The target is a DUF2935 domain-containing protein from an unclassified Cohnella, and the sequence used here may be a single domain of it. Its binding site is a helical surface where hydrophobic and polar side chains lie side by side. The binder is a nanobody. Every structure and binding effect described here was computed, and none was measured.

Target sequence: MLNSTSIRPWEEHRFWVEILQDHAYFVRDHLAAPETSAIQIAQFHINAFQMLLDHLNEVEQTANHSSQQIIAFSRMVLPVAEGYYQFEGNLQRLRIANKINLNLSPTYLNGTLNENQEYLRILAFTVEGRPPEPLPLVDLMDLWLEDQLGHAILLVNVLDPAEFGARERSERHAQVFRALFTQNEIVRGYLRFTSPNFPVHIKLARDTLESCALIKPSFLDNIQLPSDPPVI

Starting nanobody: QVQLQESGGGLVQAGGSLRLSCAGSGRTSDIYAMAWFRQAPGKEREFVSSIFLSTGMTVYRDSVKGRFTIARDNAANAVYLQMNSLKPEDTAVYYCAALGKDGAYLYWGQGTQVTVSS

In silico complex, binder last:
Amino acid sequence: MLNSTSIRPWEEHRFWVEILQDHAYFVRDHLAAPETSAIQIAQFHINAFQMLLDHLNEVEQTANHSSQQIIAFSRMVLPVAEGYYQFEGNLQRLRIANKINLNLSPTYLNGTLNENQEYLRILAFTVEGRPPEPLPLVDLMDLWLEDQLGHAILLVNVLDPAEFGARERSERHAQVFRALFTQNEIVRGYLRFTSPNFPVHIKLARDTLESCALIKPSFLDNIQLPSDPPVI
Amino acid sequence: QVQLQESGGGLVQAGGSLRLSCAGSGRTSDIYAMAWFRQAPGKEREFVSSIFLSTGMTVYRDSVKGRFTIARDNAANAVYLQMNSLKPEDTAVYYCAALGKDGAYLYWGQGTQVTVSS
């Protein structure tokens, strides 16, 4: 049974604002204590995202993109998401220059900046009362595979070697995500001359979603997958 | 550069009111948010309230919601904090802060003392 469903704007805003707030918490908690200015900027954004989540709870969950409540919410969140993007961009610059004591790599910040950038792309549509144009599948998979790989590597690095079972599981997840990331780059190369509906692209997308536990959006429900490939 | 000057602090009895003001000077066109923080003796500086200049959105720490109101005065190029129903635990030095669009640093005022007696 195929259905043509899309994420409601309310659910999408909740998803992204919570992610940005989680990033702000993580940044605050990985700044060294003397980095008081950066800690306070992170805390400022944590509180701002919480206020946005509180406002979102008062918006009709079934409202569509043309709803004045959704448009007003989008316009309220846009400057906060932009400000946070600039803050993390500045942290990355300082970290590369070795001028801030932050226990997060510049590569980790690429992942969180890429996620923030995607929400800013979505907001460019929702502030006008329009549904966002969907990301091409390979761009969506790049976004979430980089995030999952970064988290798996970070977890391996913080686990004690005596925690062998948890460390081994985290290393195995990192290996899977690295392999899927490489496969996605290969598929991206194929898209120069093939349809995005080509069966290997659909199988890679399904395998990626199953491995990453990505639930949103349910775009695989709109794709008919061929059975087995033809025997040569 | 941005320079901030607070005023309006003082001594007040519990249940009373004060209004703090923060006047900004310098390159204020690059400021995207203004905020109030406070610091009690021996404690960490903590967020109190903020206002986003482009949207007018206000944010409050939970313990001051309904008692404090932040607003801007465009004619005076100032931000104020109206503090009502003051409690002894509100006693602190209150600092005005401005967050620049570049995300690099908060600009700070020098602070104004608020003392709430029981």
């Amino acid at each position: 049974m195929l259905n043509s469903t899309s994420i409601r704007p309310w659910e999408e805003h909740r998803f992204w604002v919570e992610i940005l707030q989680d990033h702000a918490y993580f940044v605050r908690d990985h700044l060294a204590a003397p980095e008081t200015s950066a800690i306070q900027i992170a805390q400022f954004h944590i509180n701002a995202f919480q206020m946005l989540l509180d406002h979102l709870n008062e918006v009709e969950q079934t409202a569509n993109h043309s709803s004045q409540q959704i448009i007003a919410f989008s316009r309220m969140v846009l400057p906060v998401a932009e400000g946070y993007y600039q803050f993390e961009g500045n942290l990355q610059r300082l970290r590369i220059a070795n001028k801030i004591n932050l226990n997060l790599s510049p590569t980790y910040l690429n992942g969180t900046l890429n996620e923030n950038q995607e929400y800013l792309r979505i907001l460019a549509f929702t502030v006008e009362g329009r549904p966002p144009e969907p990301l091409p599948l390979v761009d969506l998979m790049d976004l979430w595979l980089e995030d999952q790989l970064g988290h798996a590597i970070l977890l391996v690095n913080v686990l004690d070697p005596a925690e062998f079972g948890a460390r081994e599981r985290s290393e195995r997840h990192a290996q899977v995500f690295r392999a899927l990331f490489t496969q996605n780059e290969i598929v991206r190369g194929y898209l120069r001359f093939t349809s995005p509906n080509f069966p290997v692209h659909i199988k890679l997308a399904r395998d990626t979603l199953e491995s990453c536990a990505l639930i949103k959006p349910s775009f695989l429900d709109n794709i008919q997958l061929p059975s087995d490939p033809p025997v040569i | 550069q941005v320079q901030l000057q607070e005023s309006g602090g003082g001594l007040v009895q519990a249940g009373g009111s004060l209004r703090l003001s923060c006047a900004g000077s310098g390159r204020t066109s690059d400021i995207y948010a203004m905020a109030w923080f406070r610091q009690a003796p021996g404690k960490e500086r903590e967020f109190v309230s903020s206002i986003f200049l482009s949207t007018g959105m206000t944010v409050y720490r939970d313990s001051v919601k309904g008692r404090f109101t932040i607003a801007r005065d465009n004619a005076a190029n100032a931000v104020y904090l109206q503090m009502n129903s003051l409690k002894p635990e509100d006693t602190a030095v209150y600092y005005c802060a401005a967050l620049g669009k570049d995300g690099a640093y908060l600009y700070w005022g020098q602070g104004t003392q608020v003392t709430v007696s029981s």

Residues are numbered sequentially along each chain, not by an antibody scheme. In the starting model, nanobody Tyr32 and Ala33 of CDR1, Ser50 and Phe52 of CDR2, and Leu99 of CDR3 surrounded target Phe44. Each round mutated the best design so far, called the parent.

Round 1 tried F52Y in CDR2, where Phe52 rested against target Phe44, Ala48 and Val80. Predicted binding strength was lower than for the parent. Tyrosine kept those contacts and added target Pro79, so the contacts alone did not explain the drop. Its hydroxyl may have been costly to bury among nonpolar side chains.

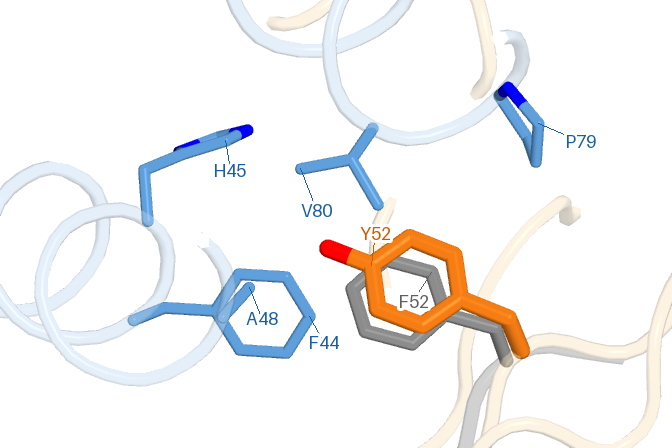
F52Y beside target Phe44, Ala48, Pro79 and Val80, with the old side chain gray, the new one orange and target residues blue. The close-ups each come from a single predicted structure, whose polar contacts are dashed; a bond that most other predictions lack is treated as absent in the text.

Round 2 combined T58Y+L99E+G103A. Leu99 lay against target Ile41 and Phe44, while Thr58 only grazed target Met51, and Gly103 target Ile41, Phe87 and Asn90. The variant was predicted to bind far less tightly than the parent. It had no reliable pose. A charge in place of the hydrophobic Leu99 is a plausible cause, though the mutations were not separated.

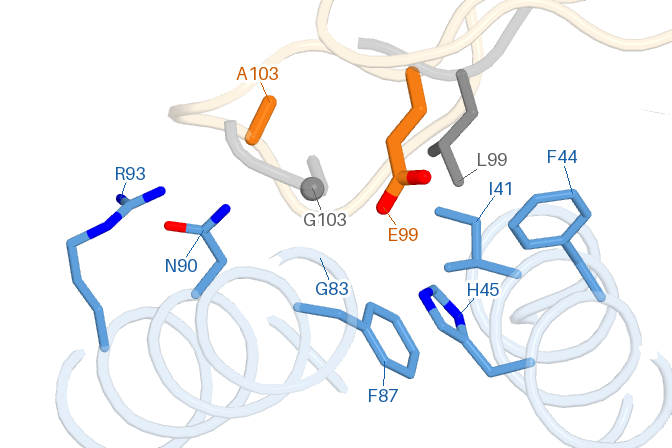
L99E and G103A with target Ile41, Phe44, Phe87 and Asn90.

Round 3 made F52Y+T58A+G103N, changing the ring on target Phe44 and the same two grazing residues. In silico, affinity improved, and this variant became the parent. Tyr52 again added target Pro79. In CDR3, Asn103 and Lys101 formed backbone hydrogen bonds with target Asn90, and Ala104 reached target Phe87. Some contacts went, including the hydrogen bond from Tyr32 to target His45. Since F52Y alone had hurt, the gain probably involved one or both of its companions, perhaps through better seating of CDR3.

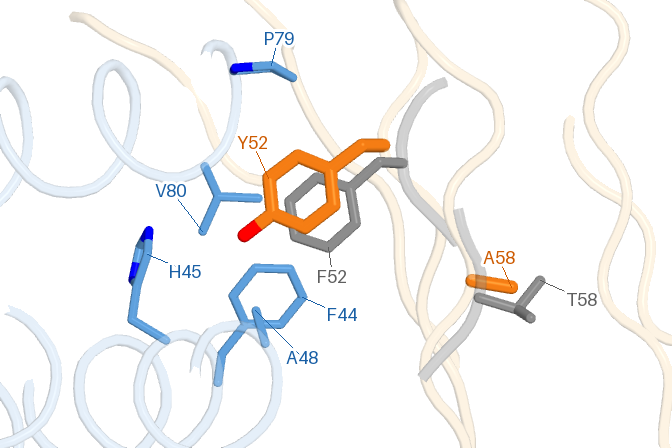
F52Y and T58A, with target Phe44, Ala48, Pro79 and Val80.

Round 4 introduced Y32T+S50L+L106Q. Tyr32 hydrogen-bonded to the backbone of target Gly83, Ser50 touched target Phe44, and Leu106 leaned on target Gln40 and Ile41, with a backbone hydrogen bond to target Ser37. Modeling suggested that the combination greatly loosened binding. No dependable pose emerged. Losing an aromatic ring, crowding position 50 and making position 106 polar could each have contributed.

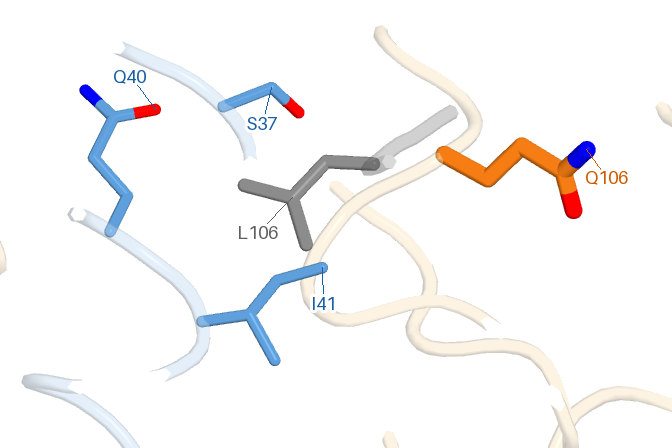
L106Q near target Ser37, Gln40 and Ile41, with the variant laid onto the parent's pose.

Round 5 tested Y52R+D102S+N103E. Tyr52 covered target Phe44, Ala48, Pro79 and Val80, Asp102 brushed target Asn90 and Arg93, and Asn103 had its backbone bond with target Asn90. The set was predicted to be strongly detrimental to binding. The nanobody could not be placed with confidence, possibly because arginine brought a charge to a nonpolar patch.

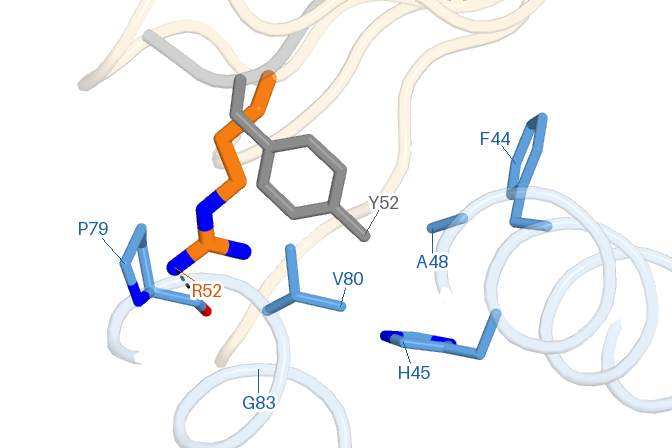
Y52R with target Phe44, Ala48, Pro79 and Val80.

Round 6 altered CDR3 with K101N+A104W+Y105L. Lys101 contacted target Gln86 and Asn90, Ala104 sat against target Phe87, Asn90 and Leu91, and Tyr105 skimmed target Ser37 and Ile41. Computed binding strength seemed lower than for the parent. Trp104 reached farther, to target Ala38, Leu94 and Ile100, but left target Phe87. Nanobody residues 101, 103 and 106 lost their backbone hydrogen bonds, while Asp102 gained one. The added bulk may not have repaid the disturbance to the loop.

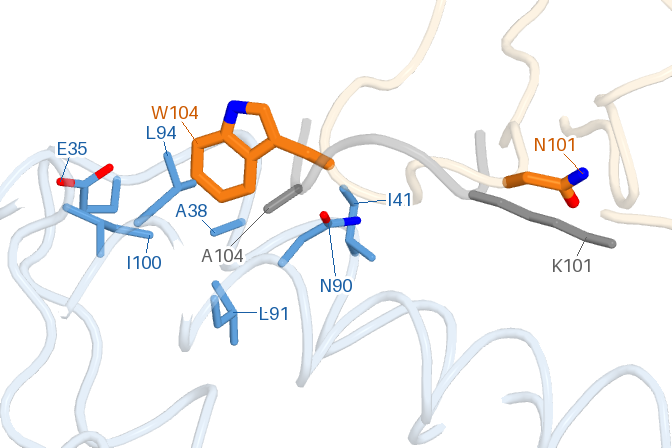
A104W and K101N with target Ala38, Asn90, Leu91, Leu94 and Ile100.

Round 7 made N103Y alone, at a residue held by a backbone hydrogen bond to target Asn90. The modeled complex bound much less tightly than the parent's. Tyr103 spread over target Gly83, Gln86 and Phe87, but the backbone bonds at nanobody positions 101, 103 and 106 disappeared, as did the contact between Ala104 and target Phe87. The ring probably found room by displacing its own loop, a reminder to check the neighbors of any new contact.

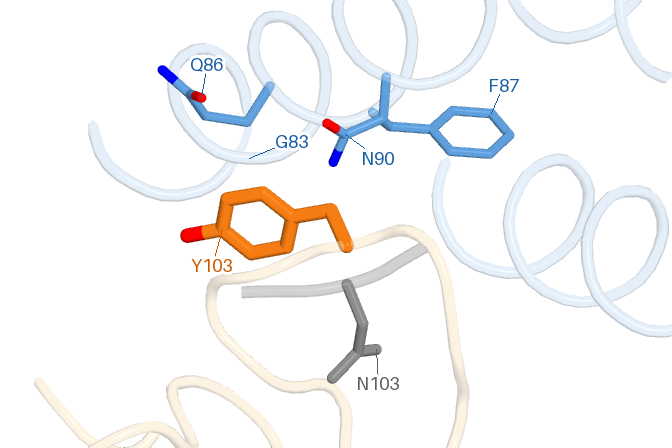
N103Y with target Gly83, Gln86, Phe87 and Asn90, the parent laid onto the new pose.

Round 8 tried Y105P, replacing the tyrosine that skimmed target Ser37 and Ile41. The modeled complex suggested tighter binding, and the mutation was carried forward. Pro105 made no steady target contact, but the pose shifted. Framework Glu44 and Arg45 of the nanobody reached target Thr36 and Gln40, respectively. Nanobody Val59 settled onto target Phe44 as Ala33 and Ser50 eased away from it. Proline restricts the backbone, so it may have acted by shaping CDR3.

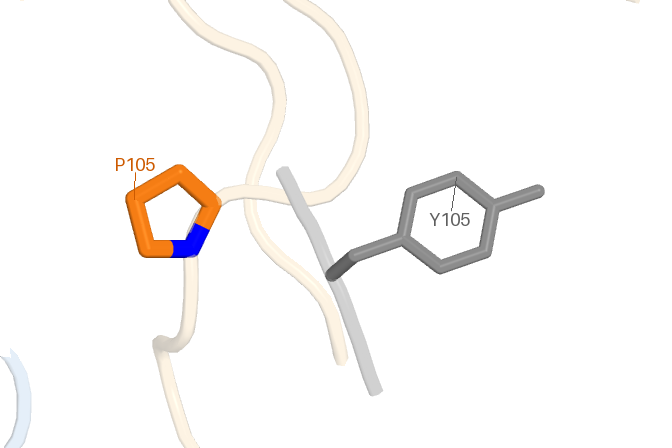
Y105P, with the parent laid onto the new pose and no target residue close enough to draw.

Round 9 applied Y52Q+D102E+A104V. In the shifted pose, Tyr52 touched target Phe44, Pro79 and Val80. Asp102 now nestled against target Gln86 and Phe87 and hydrogen-bonded to target Asn90, while Ala104 hardly reached target Ile41. The predicted effect on binding was severely detrimental, and no trustworthy pose was found. Removing the ring or lengthening the well-placed aspartate could have been responsible.

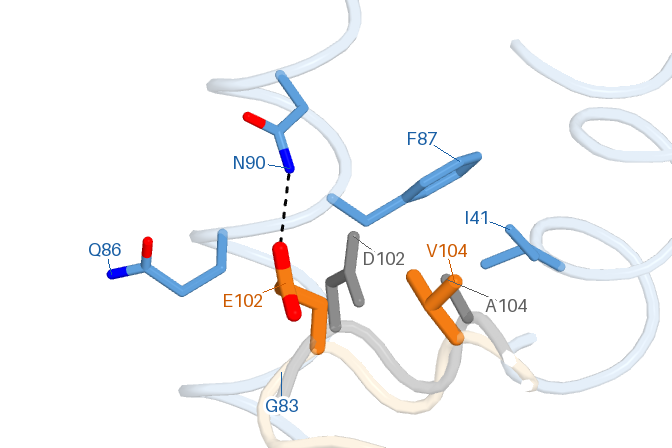
D102E and A104V with target Ile41, Gln86, Phe87 and Asn90.

Round 10 brought Y52D+S54I+K101L. Besides the same tyrosine, it changed Ser54, at the edge of target Pro79, and Lys101, now against target Glu82. Predicted binding strength fell far below the parent's. The nanobody adopted a different pose, with Ile54 on target Ile41 and Phe44, Leu101 among target Phe87, Leu91 and Leu94, and Asp52 almost out of contact. The new hydrophobic contacts apparently could not replace the old arrangement.

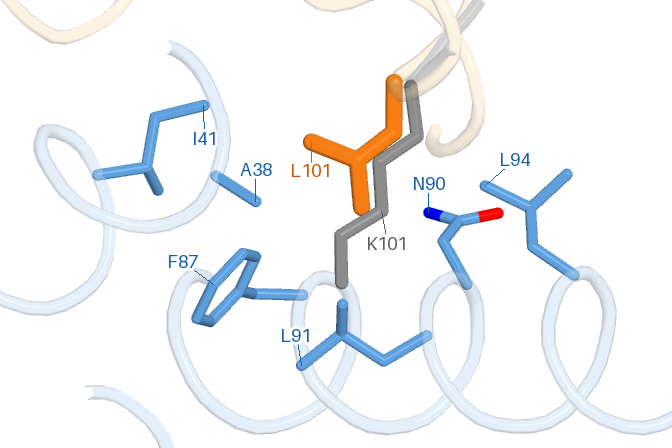
K101L with target Ala38, Phe87, Asn90, Leu91 and Leu94, the parent laid onto the new pose.

Round 11 made A104Y, enlarging a residue that hardly reached target Ile41. In silico, affinity was on par with the parent, which was retained. Tyr104 did pack against target Ile41, but that contact seemed to bring no net benefit.

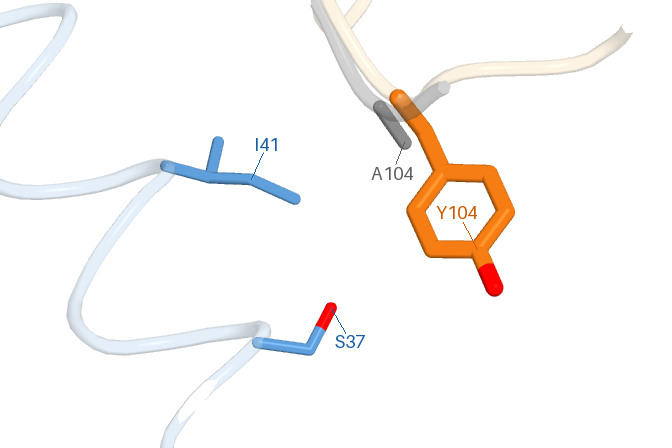
A104Y beside target Ser37 and Ile41.

Round 12 combined S50N+S54V+A58V, at CDR2 residues that lightly touched target Phe44, Pro79 and Met51, respectively. Modeling suggested much looser binding and gave no reliable pose. Such faint contacts do not explain the loss, although all three replacements were larger and may have crowded the interface or strained the loop.

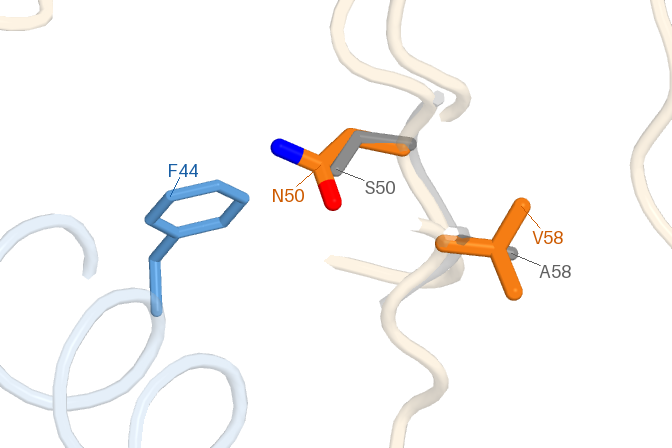
S50N and A58V with target Phe44, the variant laid onto the parent's pose.

Round 13 tested S50I+V59P+D102R. Ser50 grazed target Phe44, Val59 lay across target Phe44, Asn47 and Ala48, and Asp102 held target Gln86, Phe87 and Asn90. These mutations were predicted to be highly detrimental, leaving the pose uncertain. Proline lacks a backbone amide hydrogen and may have disrupted the strand at 59, while arginine reversed the charge at 102. No single mutation can be blamed.

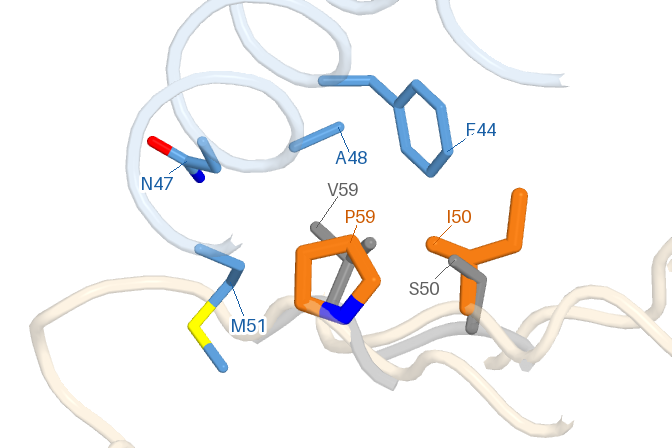
V59P and S50I with target Phe44, Asn47, Ala48 and Met51, the variant laid onto the parent's pose.

Round 14 made Y52F+M57L+N103G. Tyr52 touched target Phe44, Pro79 and Val80, Met57 spanned target Ala48, Leu52, Met76 and Val80, and Asn103 met target Phe44 and hydrogen-bonded to target His45. The variant was predicted to bind more tightly and became the parent. Phe52 kept target Phe44 and Val80, Leu57 kept target Leu52 and Met76, and Gly103 made only faint contact. Nanobody Phe37, Thr55 and Tyr60 gained target Gln40, Met76 and Met51, respectively, while nanobody Glu44 left target Thr36. Trimmer side chains may have allowed a closer fit. A preference for phenylalanine would agree with round 1, but was not isolated here.

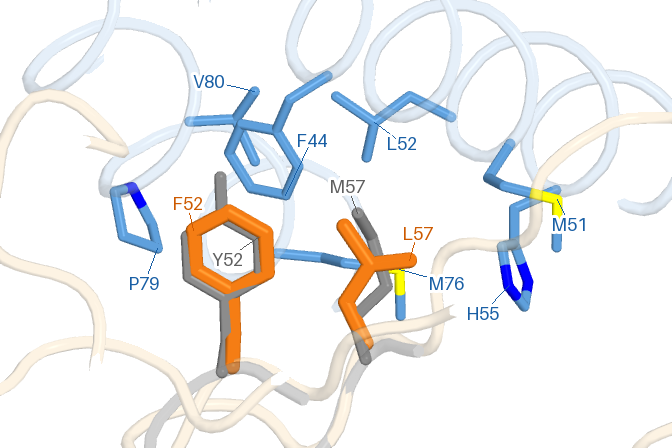
M57L and Y52F with target Phe44, Leu52, Met76 and Val80.

Round 15 tried A58T, restoring the original residue where alanine grazed target Met51. Computed affinity was about level with the parent, so Ala58 stayed. Threonine made the same marginal contact, suggesting that either small residue fitted.

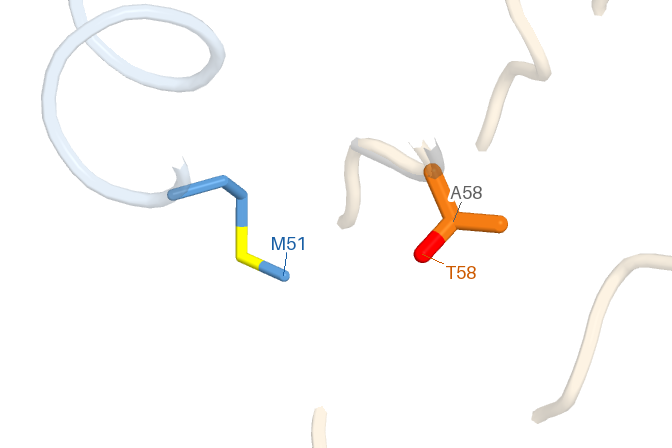
A58T beside target Met51.

Round 16 made T55A in CDR2, where Thr55 rested on target Met76 and Pro79. The model suggested essentially no change in binding, and Thr55 was kept. Alanine held target Met76 but lost Pro79, so that contact probably contributed little.

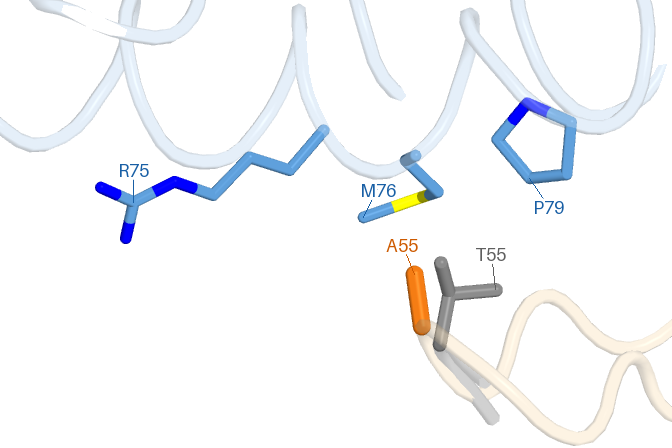
T55A with target Arg75, Met76 and Pro79.

Round 17 introduced L57D, replacing the leucine against target Leu52 and Met76. It was predicted to be strongly detrimental and was dropped. Asp57 touched target Met51 and Met76, while nanobody Thr55, Val59 and Tyr60 lost their packing with target Met76, Phe44 and Met51, respectively. A carboxylate is costly to strip of water, and it probably unsettled this whole hydrophobic stretch.

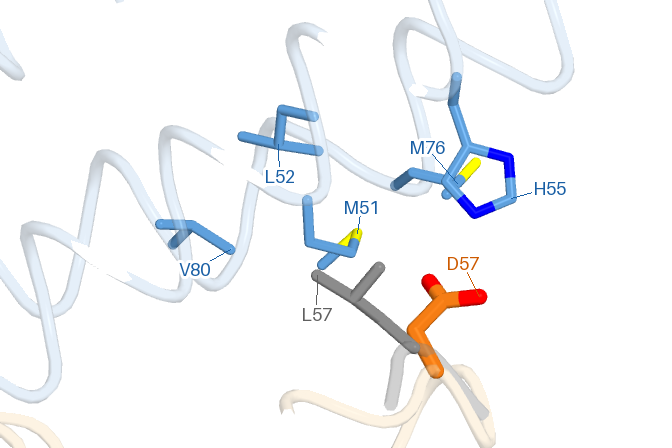
L57D with target Met51, Leu52, His55 and Met76.

The best design came from round 14. It had a confidently modeled interface and was predicted to bind far better than the start. Because positions 52 and 103 had reverted, its net change was M57L+T58A+Y105P.

Final nanobody: QVQLQESGGGLVQAGGSLRLSCAGSGRTSDIYAMAWFRQAPGKEREFVSSIFLSTGLAVYRDSVKGRFTIARDNAANAVYLQMNSLKPEDTAVYYCAALGKDGAPLYWGQGTQVTVSS

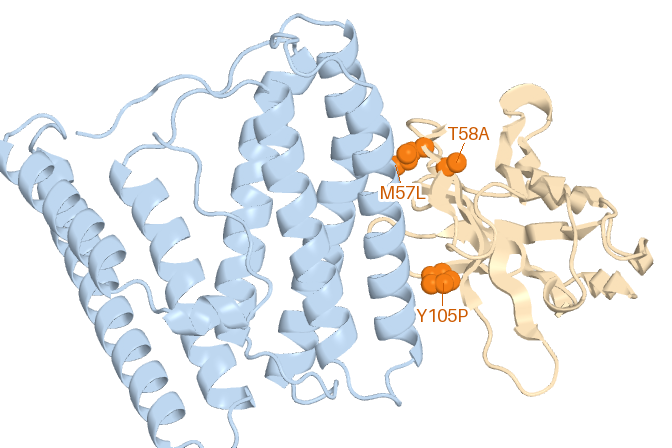
The whole final complex, with the target pale blue, the nanobody pale orange and the side chains of M57L, T58A and Y105P as orange spheres.

For this target, the predictions favor nonpolar cover over its Phe44, supplied by nanobody Phe47, Phe52, Val59 and Leu99, and a hydrophobic residue such as Leu57 against target Leu52 and Met76. Polar partners suit the rim, where nanobody Asp102 hydrogen-bonded to target Asn90, Lys101 lay against target Glu82, and Lys65 formed a salt bridge with target Asp54, though none was tested alone. The predictions also favor proline at nanobody position 105, probably for loop shape, and accept alanine or threonine at 55 and 58, and alanine or tyrosine at 104.

They disfavor aspartate at nanobody position 57 and, at least in the earlier poses, tyrosine at 52 or 103. With less certainty, since the mutations came in groups, they also argue against charged or strongly polar residues at 52 and 99, larger residues at 50 and 54, proline at 59 and replacing Asp102. Extra contact from a bulky side chain was no guarantee of better predicted binding.